# A minibinder on the strands of a Campylobacter sulfurtransferase

The binder covers a patch of strands and adjoining loops on its target, a rhodanese-related sulfurtransferase from Campylobacter. This surface mixes aromatic, polar and charged side chains, and the 94-residue minibinder meets it mainly through helices 1 and 4.

Target sequence: MNNLKLIQNWYASKCDGEWEHEYGLTLETVDNPGWWIEIDGESGKKPIKINIDRDDEDWFFINATENELKGSCGAENLEELLEYVVKWLMD

Starting binder sequence: SNVKAKNGLSVEELKEQLLDALADAILNRKTVGEARERVKAFLRKYVMPKQAERYAAEADRKFEEAMAKLGVSEESANPRAQRLAKRGLLELLQ

Co-folded model of the target and the binder:
């Protein structure tokens, strides 16, 4: 199953008529260029921290706690970033 | 002119913690100015006192150089400027 489908299934599973009014997933482009993602409304997840900066165009950072994930990456790093997002969501 | 870290940290551990602080600034969408002040505070906390202000001044210069090169201001939430300044700083920490 690809990462987009997994993220979609996760979101649908969280929606209960109340959770989605406070929490969710935000994915935006940033002026660098690059991507920024935030996911909140989880609990009990295994924290992860990733700091990768290979060159000007090839970088990604993730900090995820038990409850929320923040991530950012270069323009070409979105799929790589989303692999770790899925690992955190499915752990 | 080697950097000396406090609390028994190695230079590599100091660099790792600096990388963590800068990644956090980017992830929380801090401005370049806020990131600069975080780096200076970090250096004052974790570099030996006799060297701390010198490395904080070097950090100022790296952020100024990055902003000038990219044409951005302190108020910009620009990850590229922050990452460029970080790269220059890591070269100084040896």
């Amino acid at each position: 199953m690809n990462n987009l489908k997994l993220i979609q299934n996760w979101y649908a599973s969280k929606c209960d008529g109340e959770w989605e009014h406070e929490y969710g997933l935000t994915l935006e482009t940033v002026d660098n260029p690059g991507w920024w993602i935030e996911i909140d409304g989880e609990s009990g997840k295994k924290p992860i921290k990733i700091n990768i900066d290979r060159d000007d165009e090839d970088w990604f950072f993730i900090n995820a706690t038990e409850n929320e994930l923040k991530g950012s990456c270069g323009a070409e790093n979105l799929e790589e970033l989303l692999e770790y997002v899925v690992k955190w969501l499915m752990d | 002119s080697n950097v000396k870290a406090k609390n028994g940290l190695s230079v590599e551990e100091l660099k790792e913690q600096l990388l963590d602080a800068l990644a956090d600034a980017i992830l929380n969408r801090k401005t370049v100015g806020e990131a600069r002040e975080r780096v200076k505070a970090f250096l004052r906390k974790y570099v030996m006192p006799k060297q701390a202000e010198r490395y904080a001044a070097e950090a100022d210069r790296k952020f100024e150089e990055a902003m000038a090169k990219l044409g951005v201001s302190e108020e910009s939430a620009n990850p590229r400027a922050q990452r460029l300044a970080k790269r220059g700083l890591l070269e100084l920490l040896q």

Nothing here is measured; all structures and effects on binding are computed predictions. Each step applies mutations to the incumbent, the best binder so far, and is judged against it.

## Helices 1 and 4 on the strands and loops

Step 1. Does Leu27Glu with Asn78Leu improve or worsen predicted binding?

Result: It worsens it greatly, and the starting design stays. Binder Leu27 nestles among target Phe61, Ile62, Asn63, Lys70, Gly71 and Ser72, while binder Asn78 only grazes target Asp31 and Asn32. The variant cannot be placed reliably on the target. Burying a carboxylate in leucine's place is a likely cost, although the mutations are not separated.

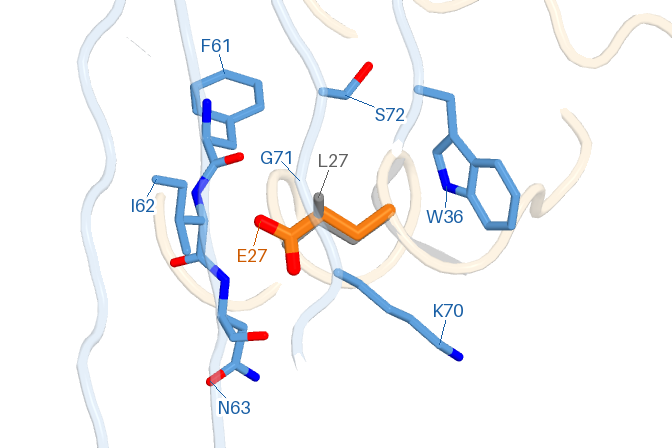
Leu27Glu, laid onto the earlier design's pose near target Trp36, Phe61 and Lys70, with the old side chain gray, the new one orange and target residues blue. In every panel, a dashed line is a polar contact in that particular model; the text follows the consensus of the predictions, so the two can differ.

Step 2. Should we worry about predicted binding with Asp24Thr and Arg80Ser?

Result: Yes, it is expected to weaken, and both are dropped. Binder Ser80 keeps the backbone hydrogen bond to target Asn32 and trades arginine's packing there for a further hydrogen bond. Binder Asp24 has no stable contact, and Thr24 only brushes target Asn63. Elsewhere, binder Asp20 loses its hydrogen bond to target Asn51, and binder Arg83 its packing against target Asp56, so the cost may be indirect.

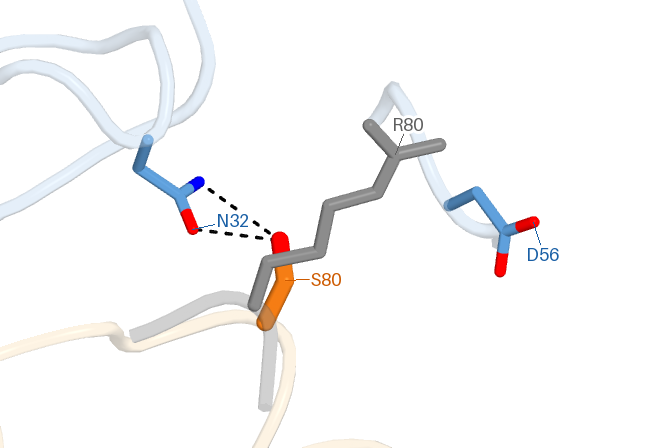
Arg80Ser beside target Asn32 and Asp56.

Step 3. How would you characterise the predicted outcome of Arg83Lys?

Result: Impaired binding is predicted, so arginine stays. Lysine keeps the salt bridge to target Asp53, the hydrogen bond to the Asp55 backbone and the packing against Asp56 and Trp59. It loses the hydrogen bond to the target's Asp56 backbone and the contact with Phe61. Charge alone seems insufficient: arginine's broad, flat guanidinium can reach several acceptors while lying against aromatic rings.

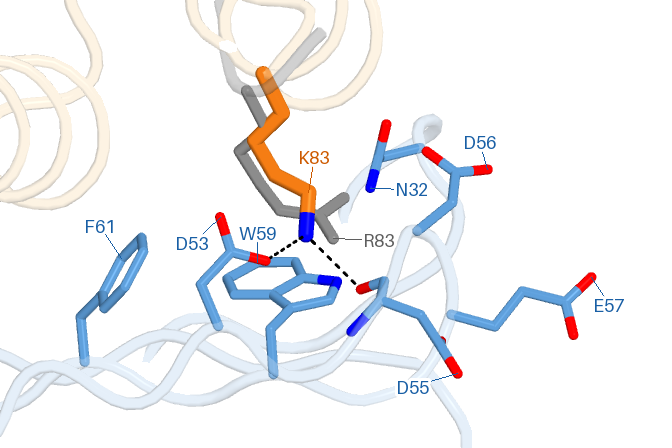
Arg83Lys among target Asp53, Asp55, Asp56, Trp59 and Phe61.

Step 4. Is modelled binding better or worse with Asp24Thr and Arg87Lys?

Result: Worse, and neither is kept. Binder Arg87 forms a salt bridge with target Asp56 that the shorter lysine does not maintain. Binder Thr24 again skims target Asn63, and the bond from binder Asp20 to target Asn51 again disappears, though binder Asn78 gains packing against target Asn32. Since Asp24Thr also features in step 2, lysine cannot take all the blame.

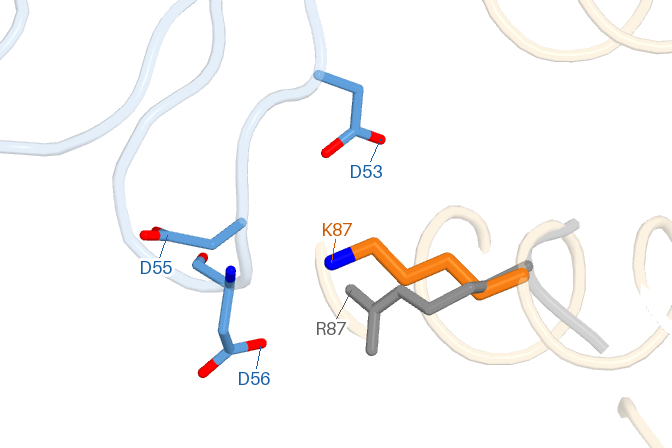
Arg87Lys near target Asp53, Asp55 and Asp56.

## The end of helix 1

Step 5. Are Ala23Phe and Arg29Lys together a cause for concern?

Result: Yes, binding is predicted to worsen sharply, and the incumbent stands. Binder Ala23 rests against target Phe61, while binder Arg29 pairs with target Glu28 and lies against Trp36. A phenyl ring could crowd the first site, and lysine could fit the second less well. Without a trustworthy pose for the variant, both explanations remain conjecture.

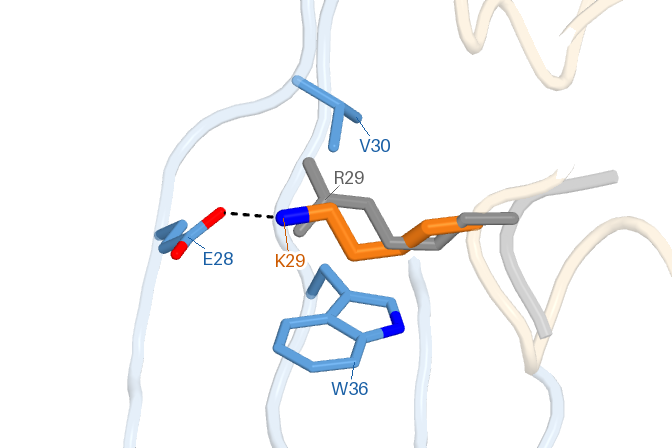
Arg29Lys with target Glu28, Val30 and Trp36.

Step 6. What outcome do you expect from Ile26Met with Leu27Asp?

Result: Severely impaired binding is predicted, and both are discarded. The variant has no dependable bound arrangement. In the incumbent, Ile26 and Leu27 both lean on target Phe61. Methionine remains hydrophobic, but aspartate brings a charge that is costly to strip of water. As in step 1, position 27 is the likelier culprit.

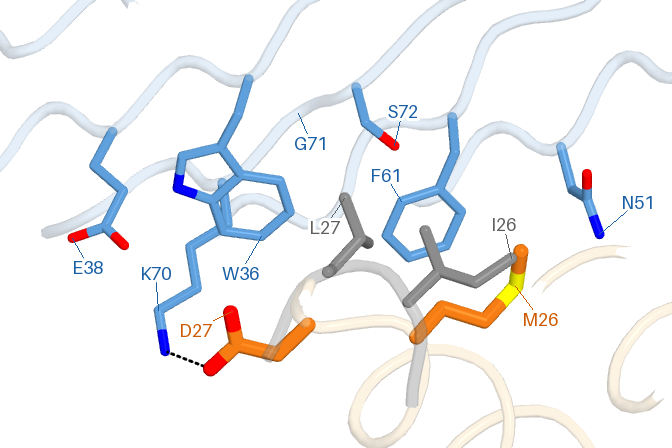
Leu27Asp and Ile26Met near target Trp36, Phe61, Lys70 and Ser72.

## Around the target's aromatic rings and the Asn32 loop

Step 7. Do Ala23Gly and Pro79Ile strengthen or weaken predicted binding?

Result: Neither; the pair looks neutral and is not adopted. Binder Ile79 keeps proline's contacts with target Asn32 and Trp59 and adds Val30. Binder Gly23, lacking alanine's methyl group, scarcely reaches target Phe61 or Asn51. Binder Asp20 also loses its salt bridge to target Lys49, and binder Arg83 its contact with target Phe61. A gain and a loss may be cancelling.

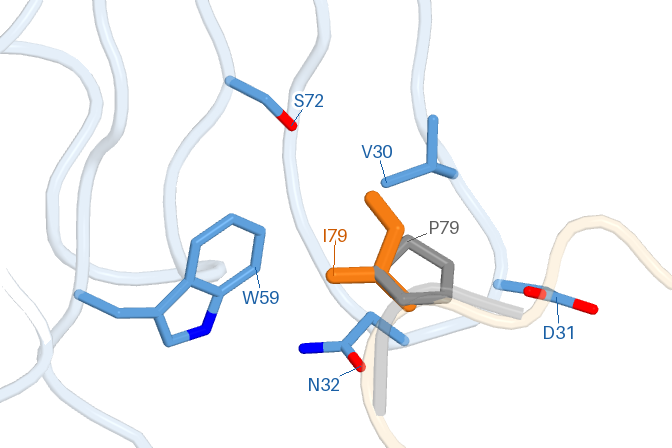
Pro79Ile beside target Val30, Asn32 and Trp59.

Step 8. Should we worry about combining Asp20Gln and Arg83Tyr?

Result: Yes, binding is predicted to worsen, so the incumbent remains. Binder Asp20 engages target Lys49 and Asn51, and binder Arg83 engages target Asp53 and the nearby backbone. Both replacements are uncharged and cannot form the original salt bridges. That could explain the decline, but the variant's placement is too uncertain to show new contacts.

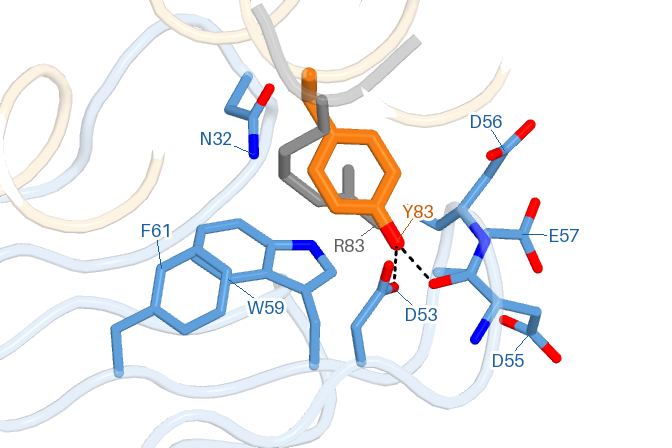
Arg83Tyr near target Asp53, Asp56, Trp59 and Phe61.

Step 9. How would you describe the effect of Arg80Val with Lys86Tyr?

Result: Predicted binding is essentially unchanged, and the incumbent is retained. Binder Val80 gives up arginine's backbone hydrogen bond and packing at target Asn32, only grazing that residue and Asp56. Binder Tyr86 loses lysine's salt bridge to target Asp53. Meanwhile, binder Ala77 and Asn78 pick up contacts with target Asn32. Either these compensate, or the lost interactions are worth little.

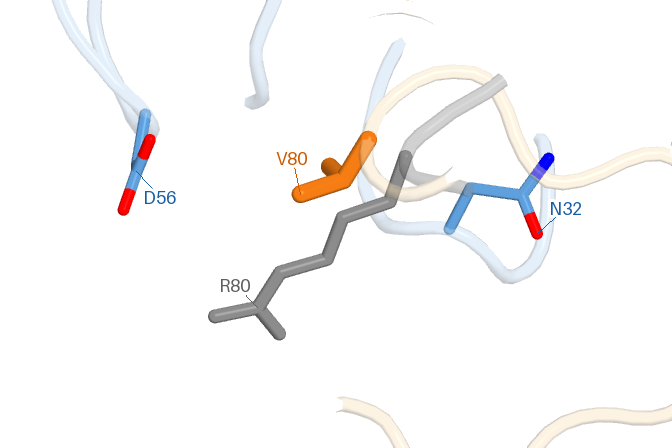
Arg80Val next to target Asn32 and Asp56.

Step 10. Does Leu27Gln with Asn28Leu help or hurt modelled binding?

Result: It hurts badly, and neither is carried forward. No reliable pose emerges. Leucine's side chain cannot reproduce the hydrogen bond from binder Asn28 to target Lys70, and glutamine puts a polar amide where binder Leu27 fits against the strands. With steps 1 and 6, this suggests that position 27 dislikes polarity even without charge, though each test includes another mutation.

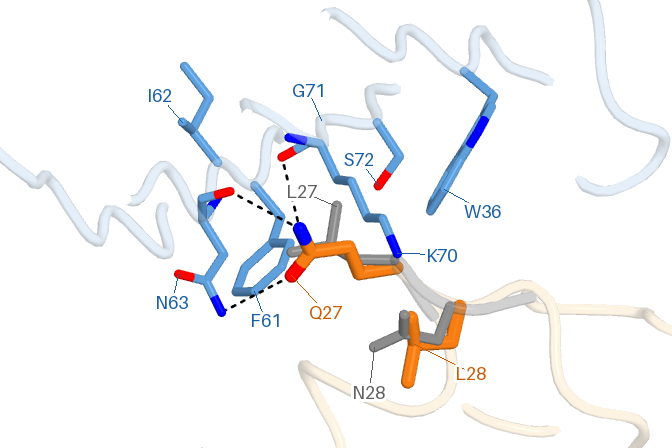
Leu27Gln and Asn28Leu by target Trp36, Phe61, Asn63 and Lys70.

Step 11. Is Pro79Ile on its own a cause for concern?

Result: No, it is predicted to enhance binding, and this variant becomes the incumbent. Isoleucine retains the packing against target Asn32 and Trp59 and extends to Val30. Its branched hydrocarbon probably covers this partly hydrophobic patch better than proline's compact ring. The gain also implies that Ala23Gly offsets it in step 7.

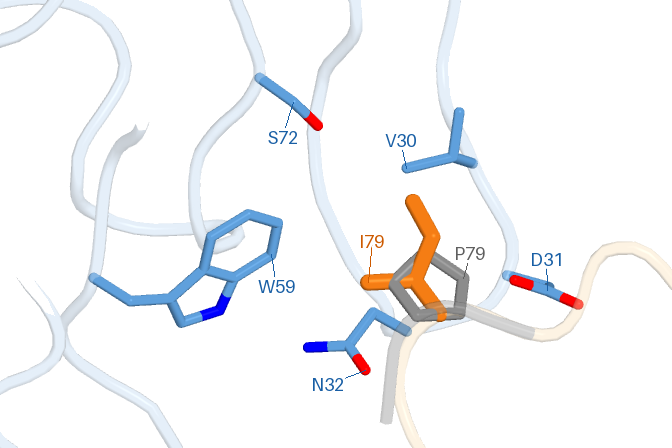
Pro79Ile with target Val30, Asp31, Asn32 and Trp59.

Step 12. What is the predicted outcome of Ala23Phe alone?

Result: Impaired binding is expected, so alanine stays. Where alanine touches target Phe61, phenylalanine also reaches Lys49, Asn51, Ile62 and Asn63. However, binder Ile79 loses target Val30 while gaining a backbone hydrogen bond to Asn32, and binder Arg80 stops packing against that same asparagine. The ring may shift the binder, so that broader contact here spoils the fit elsewhere.

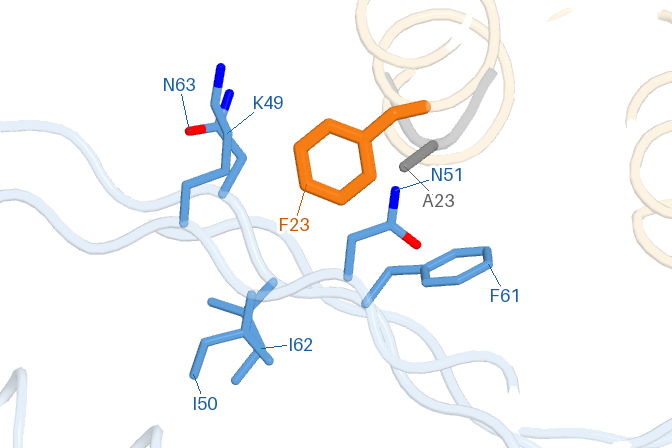
Ala23Phe among target Lys49, Asn51, Phe61, Ile62 and Asn63.

## The rim of the interface and beyond

Step 13. Do Gln17Lys and Lys50Glu improve or worsen predicted binding?

Result: They improve it, and both join Ile79 in the incumbent. Binder position 17 lies in helix 1 and position 50 in a loop, and neither holds a lasting contact with the target before or after. The contacts therefore do not explain the gain, and neither mutation can be credited alone.

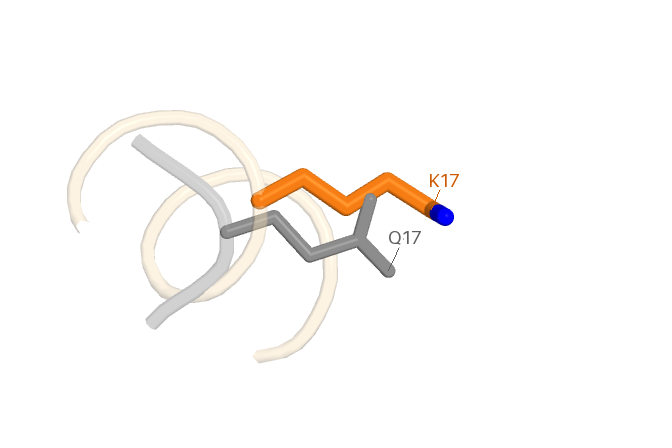
Gln17Lys, with no target residue close enough to be drawn.

Step 14. Should Asn78Asp with Leu84Ser worry us?

Result: Yes, weaker binding is predicted, and both are set aside. In this incumbent, binder Asn78 hydrogen-bonds to target Asp31. Aspartate loses that bond, perhaps through repulsion between like charges, and merely brushes target Asn32. Binder position 84 makes no persistent target contact either way, but serine favors helices less than leucine does and could unsettle helix 4.

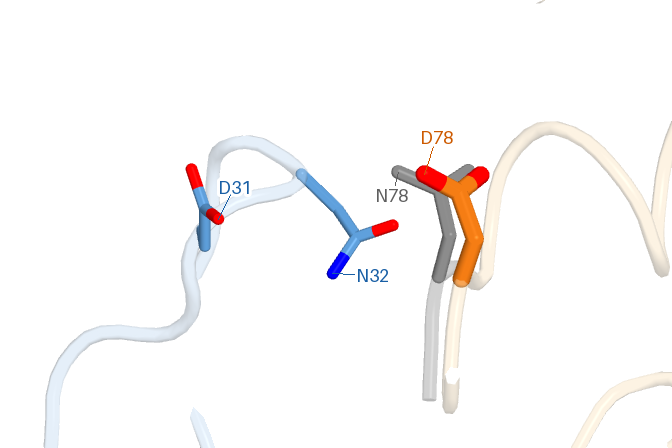
Asn78Asp beside target Asp31 and Asn32.

## Along the target strand from Lys49 to Asp53

Step 15. How would you characterise Glu16Gln combined with Lys86Ala?

Result: Improved binding is predicted, and the incumbent takes both. Unlike the glutamate it replaces, binder Gln16 hydrogen-bonds to the backbone of target Asn51. Binder Leu19 exchanges a backbone hydrogen bond to that residue for packing along target Asn51, Ile52 and Asp53.

Binder Ala86 gives up lysine's packing and salt bridge at target Asp53. Also lost are the salt bridge from binder Asp20 to target Lys49 and the backbone hydrogen bond from binder Leu27 to target Trp36. The new fit along the strand apparently outweighs these losses, though each mutation's share is unknown.

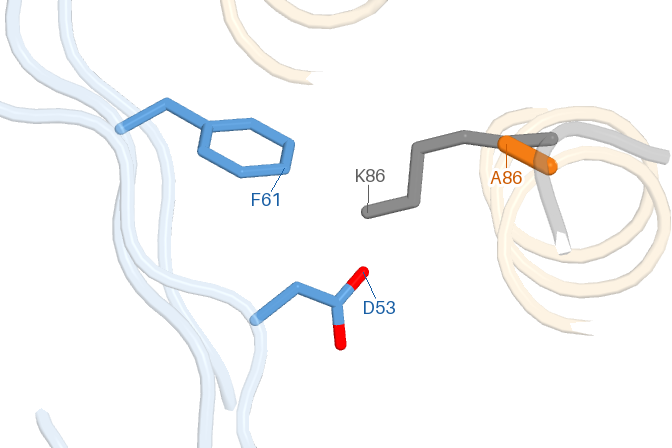
Lys86Ala near target Asp53 and Phe61.

Step 16. Is predicted binding stronger or weaker with Leu19Tyr?

Result: Much weaker, so leucine stays. Tyrosine still meets target Asn51, Asp53 and Phe61, but no longer Ile52. Binder Gln16 loses its hydrogen bond to target Asn51, binder Ala23 its packing there, and binder Leu27 its packing against target Trp36. Some contacts return, including the salt bridge from binder Asp20 to target Lys49, without rescuing the variant. The larger, stiffer ring probably disturbs how helix 1 sits on the strand.

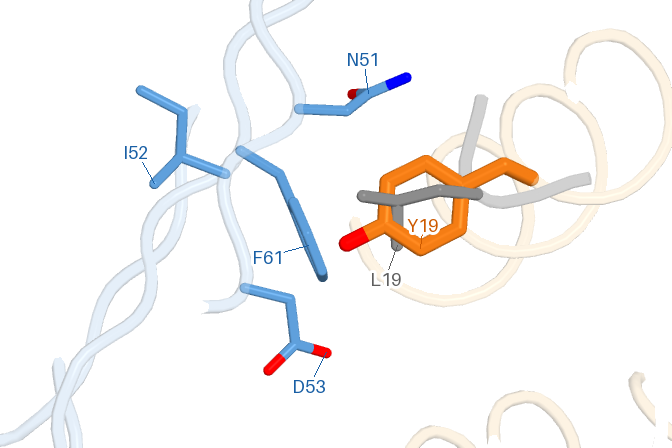
Leu19Tyr against target Asn51, Ile52, Asp53 and Phe61.

Step 17. Is there reason for concern over Ala23Gly with Ser73Thr?

Result: Yes, binding is expected to decline, and neither is kept. Binder Ala23 sits against target Asn51 and Phe61, which glycine hardly reaches. Binder Leu19 also loses target Ile52 and Asp53, although binder Leu22 gains packing against target Phe61 and binder Asp24 a salt bridge to target Lys49. Binder loop position 73 has no stable contact in either form. Glycine, with less packing and more flexibility, is the likelier cause, in line with steps 7 and 11.

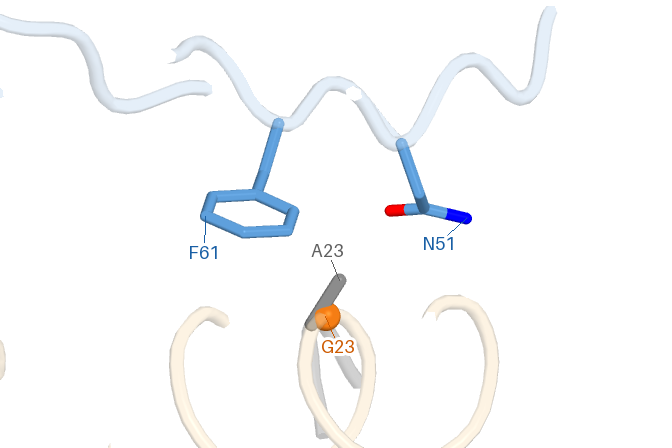
Ala23Gly beside target Asn51 and Phe61.

Step 18. What outcome do you expect from Asp20Leu with Arg83Ile?

Result: Greatly impaired binding is predicted, and the incumbent holds. The variant has no convincing placement. Hydrocarbon side chains cannot supply binder Asp20's hydrogen bond to target Asn51, or binder Arg83's bonds to target Asp53 and the backbone of Asp55 and Asp56. Step 3 points to the arginine as part of the cost, but both mutations may contribute.

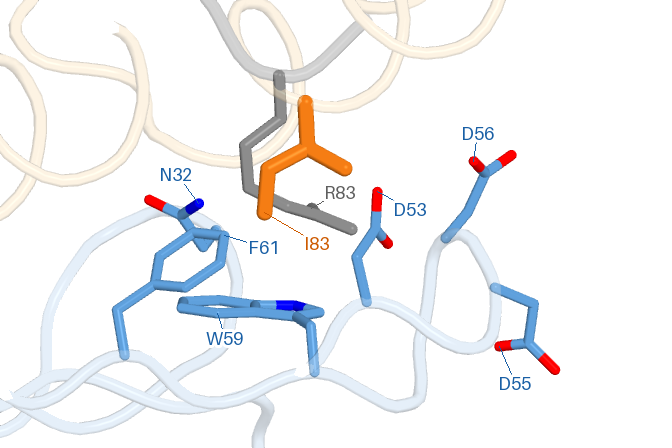
Arg83Ile among target Asp53, Asp55, Asp56, Trp59 and Phe61.

## The interface as a whole

The best design is the incumbent from step 15, carrying Glu16Gln, Gln17Lys, Lys50Glu, Pro79Ile and Lys86Ala. Its predicted binding is far better than that of the start, and its interface is modelled with confidence.

Final binder sequence: SNVKAKNGLSVEELKQKLLDALADAILNRKTVGEARERVKAFLRKYVMPEQAERYAAEADRKFEEAMAKLGVSEESANIRAQRLAARGLLELLQ

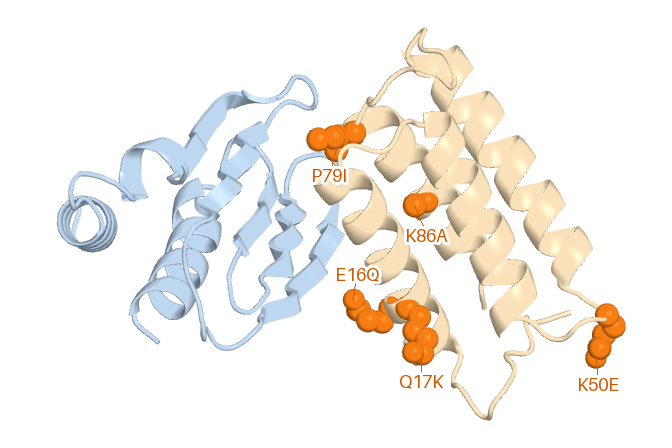
The whole final complex, with the target pale blue, the binder pale orange and the side chains that differ from the start as orange spheres.

On binder helix 1, the predictions favor a hydrophobic face of the proper size: Leu19, Ala23, Ile26 and Leu27 gather around target Phe61. Alanine suits position 23 better than phenylalanine and, apparently, glycine. Polar residues border this face, with binder Gln16 and Asp20 bonding to target Asn51, binder Asn28 to target Lys70, and binder Arg29 to target Glu28, although none of these is tested alone.

On helix 4, the predictions favor isoleucine at 79, beside target Val30, and arginine at 83, where it joins target Asp53, the neighbouring backbone and the aromatic rings. Binder Arg87 and the loop residue Asn78 seem worth keeping, on evidence from paired mutations. Positions 80 and 86 look more tolerant, and binder Lys17 with Glu50 is favored for reasons the contacts do not reveal.

The predictions argue against polar or acidic side chains at binder position 27, bulky aromatics at 19 and 23, and replacing Arg83, even with lysine.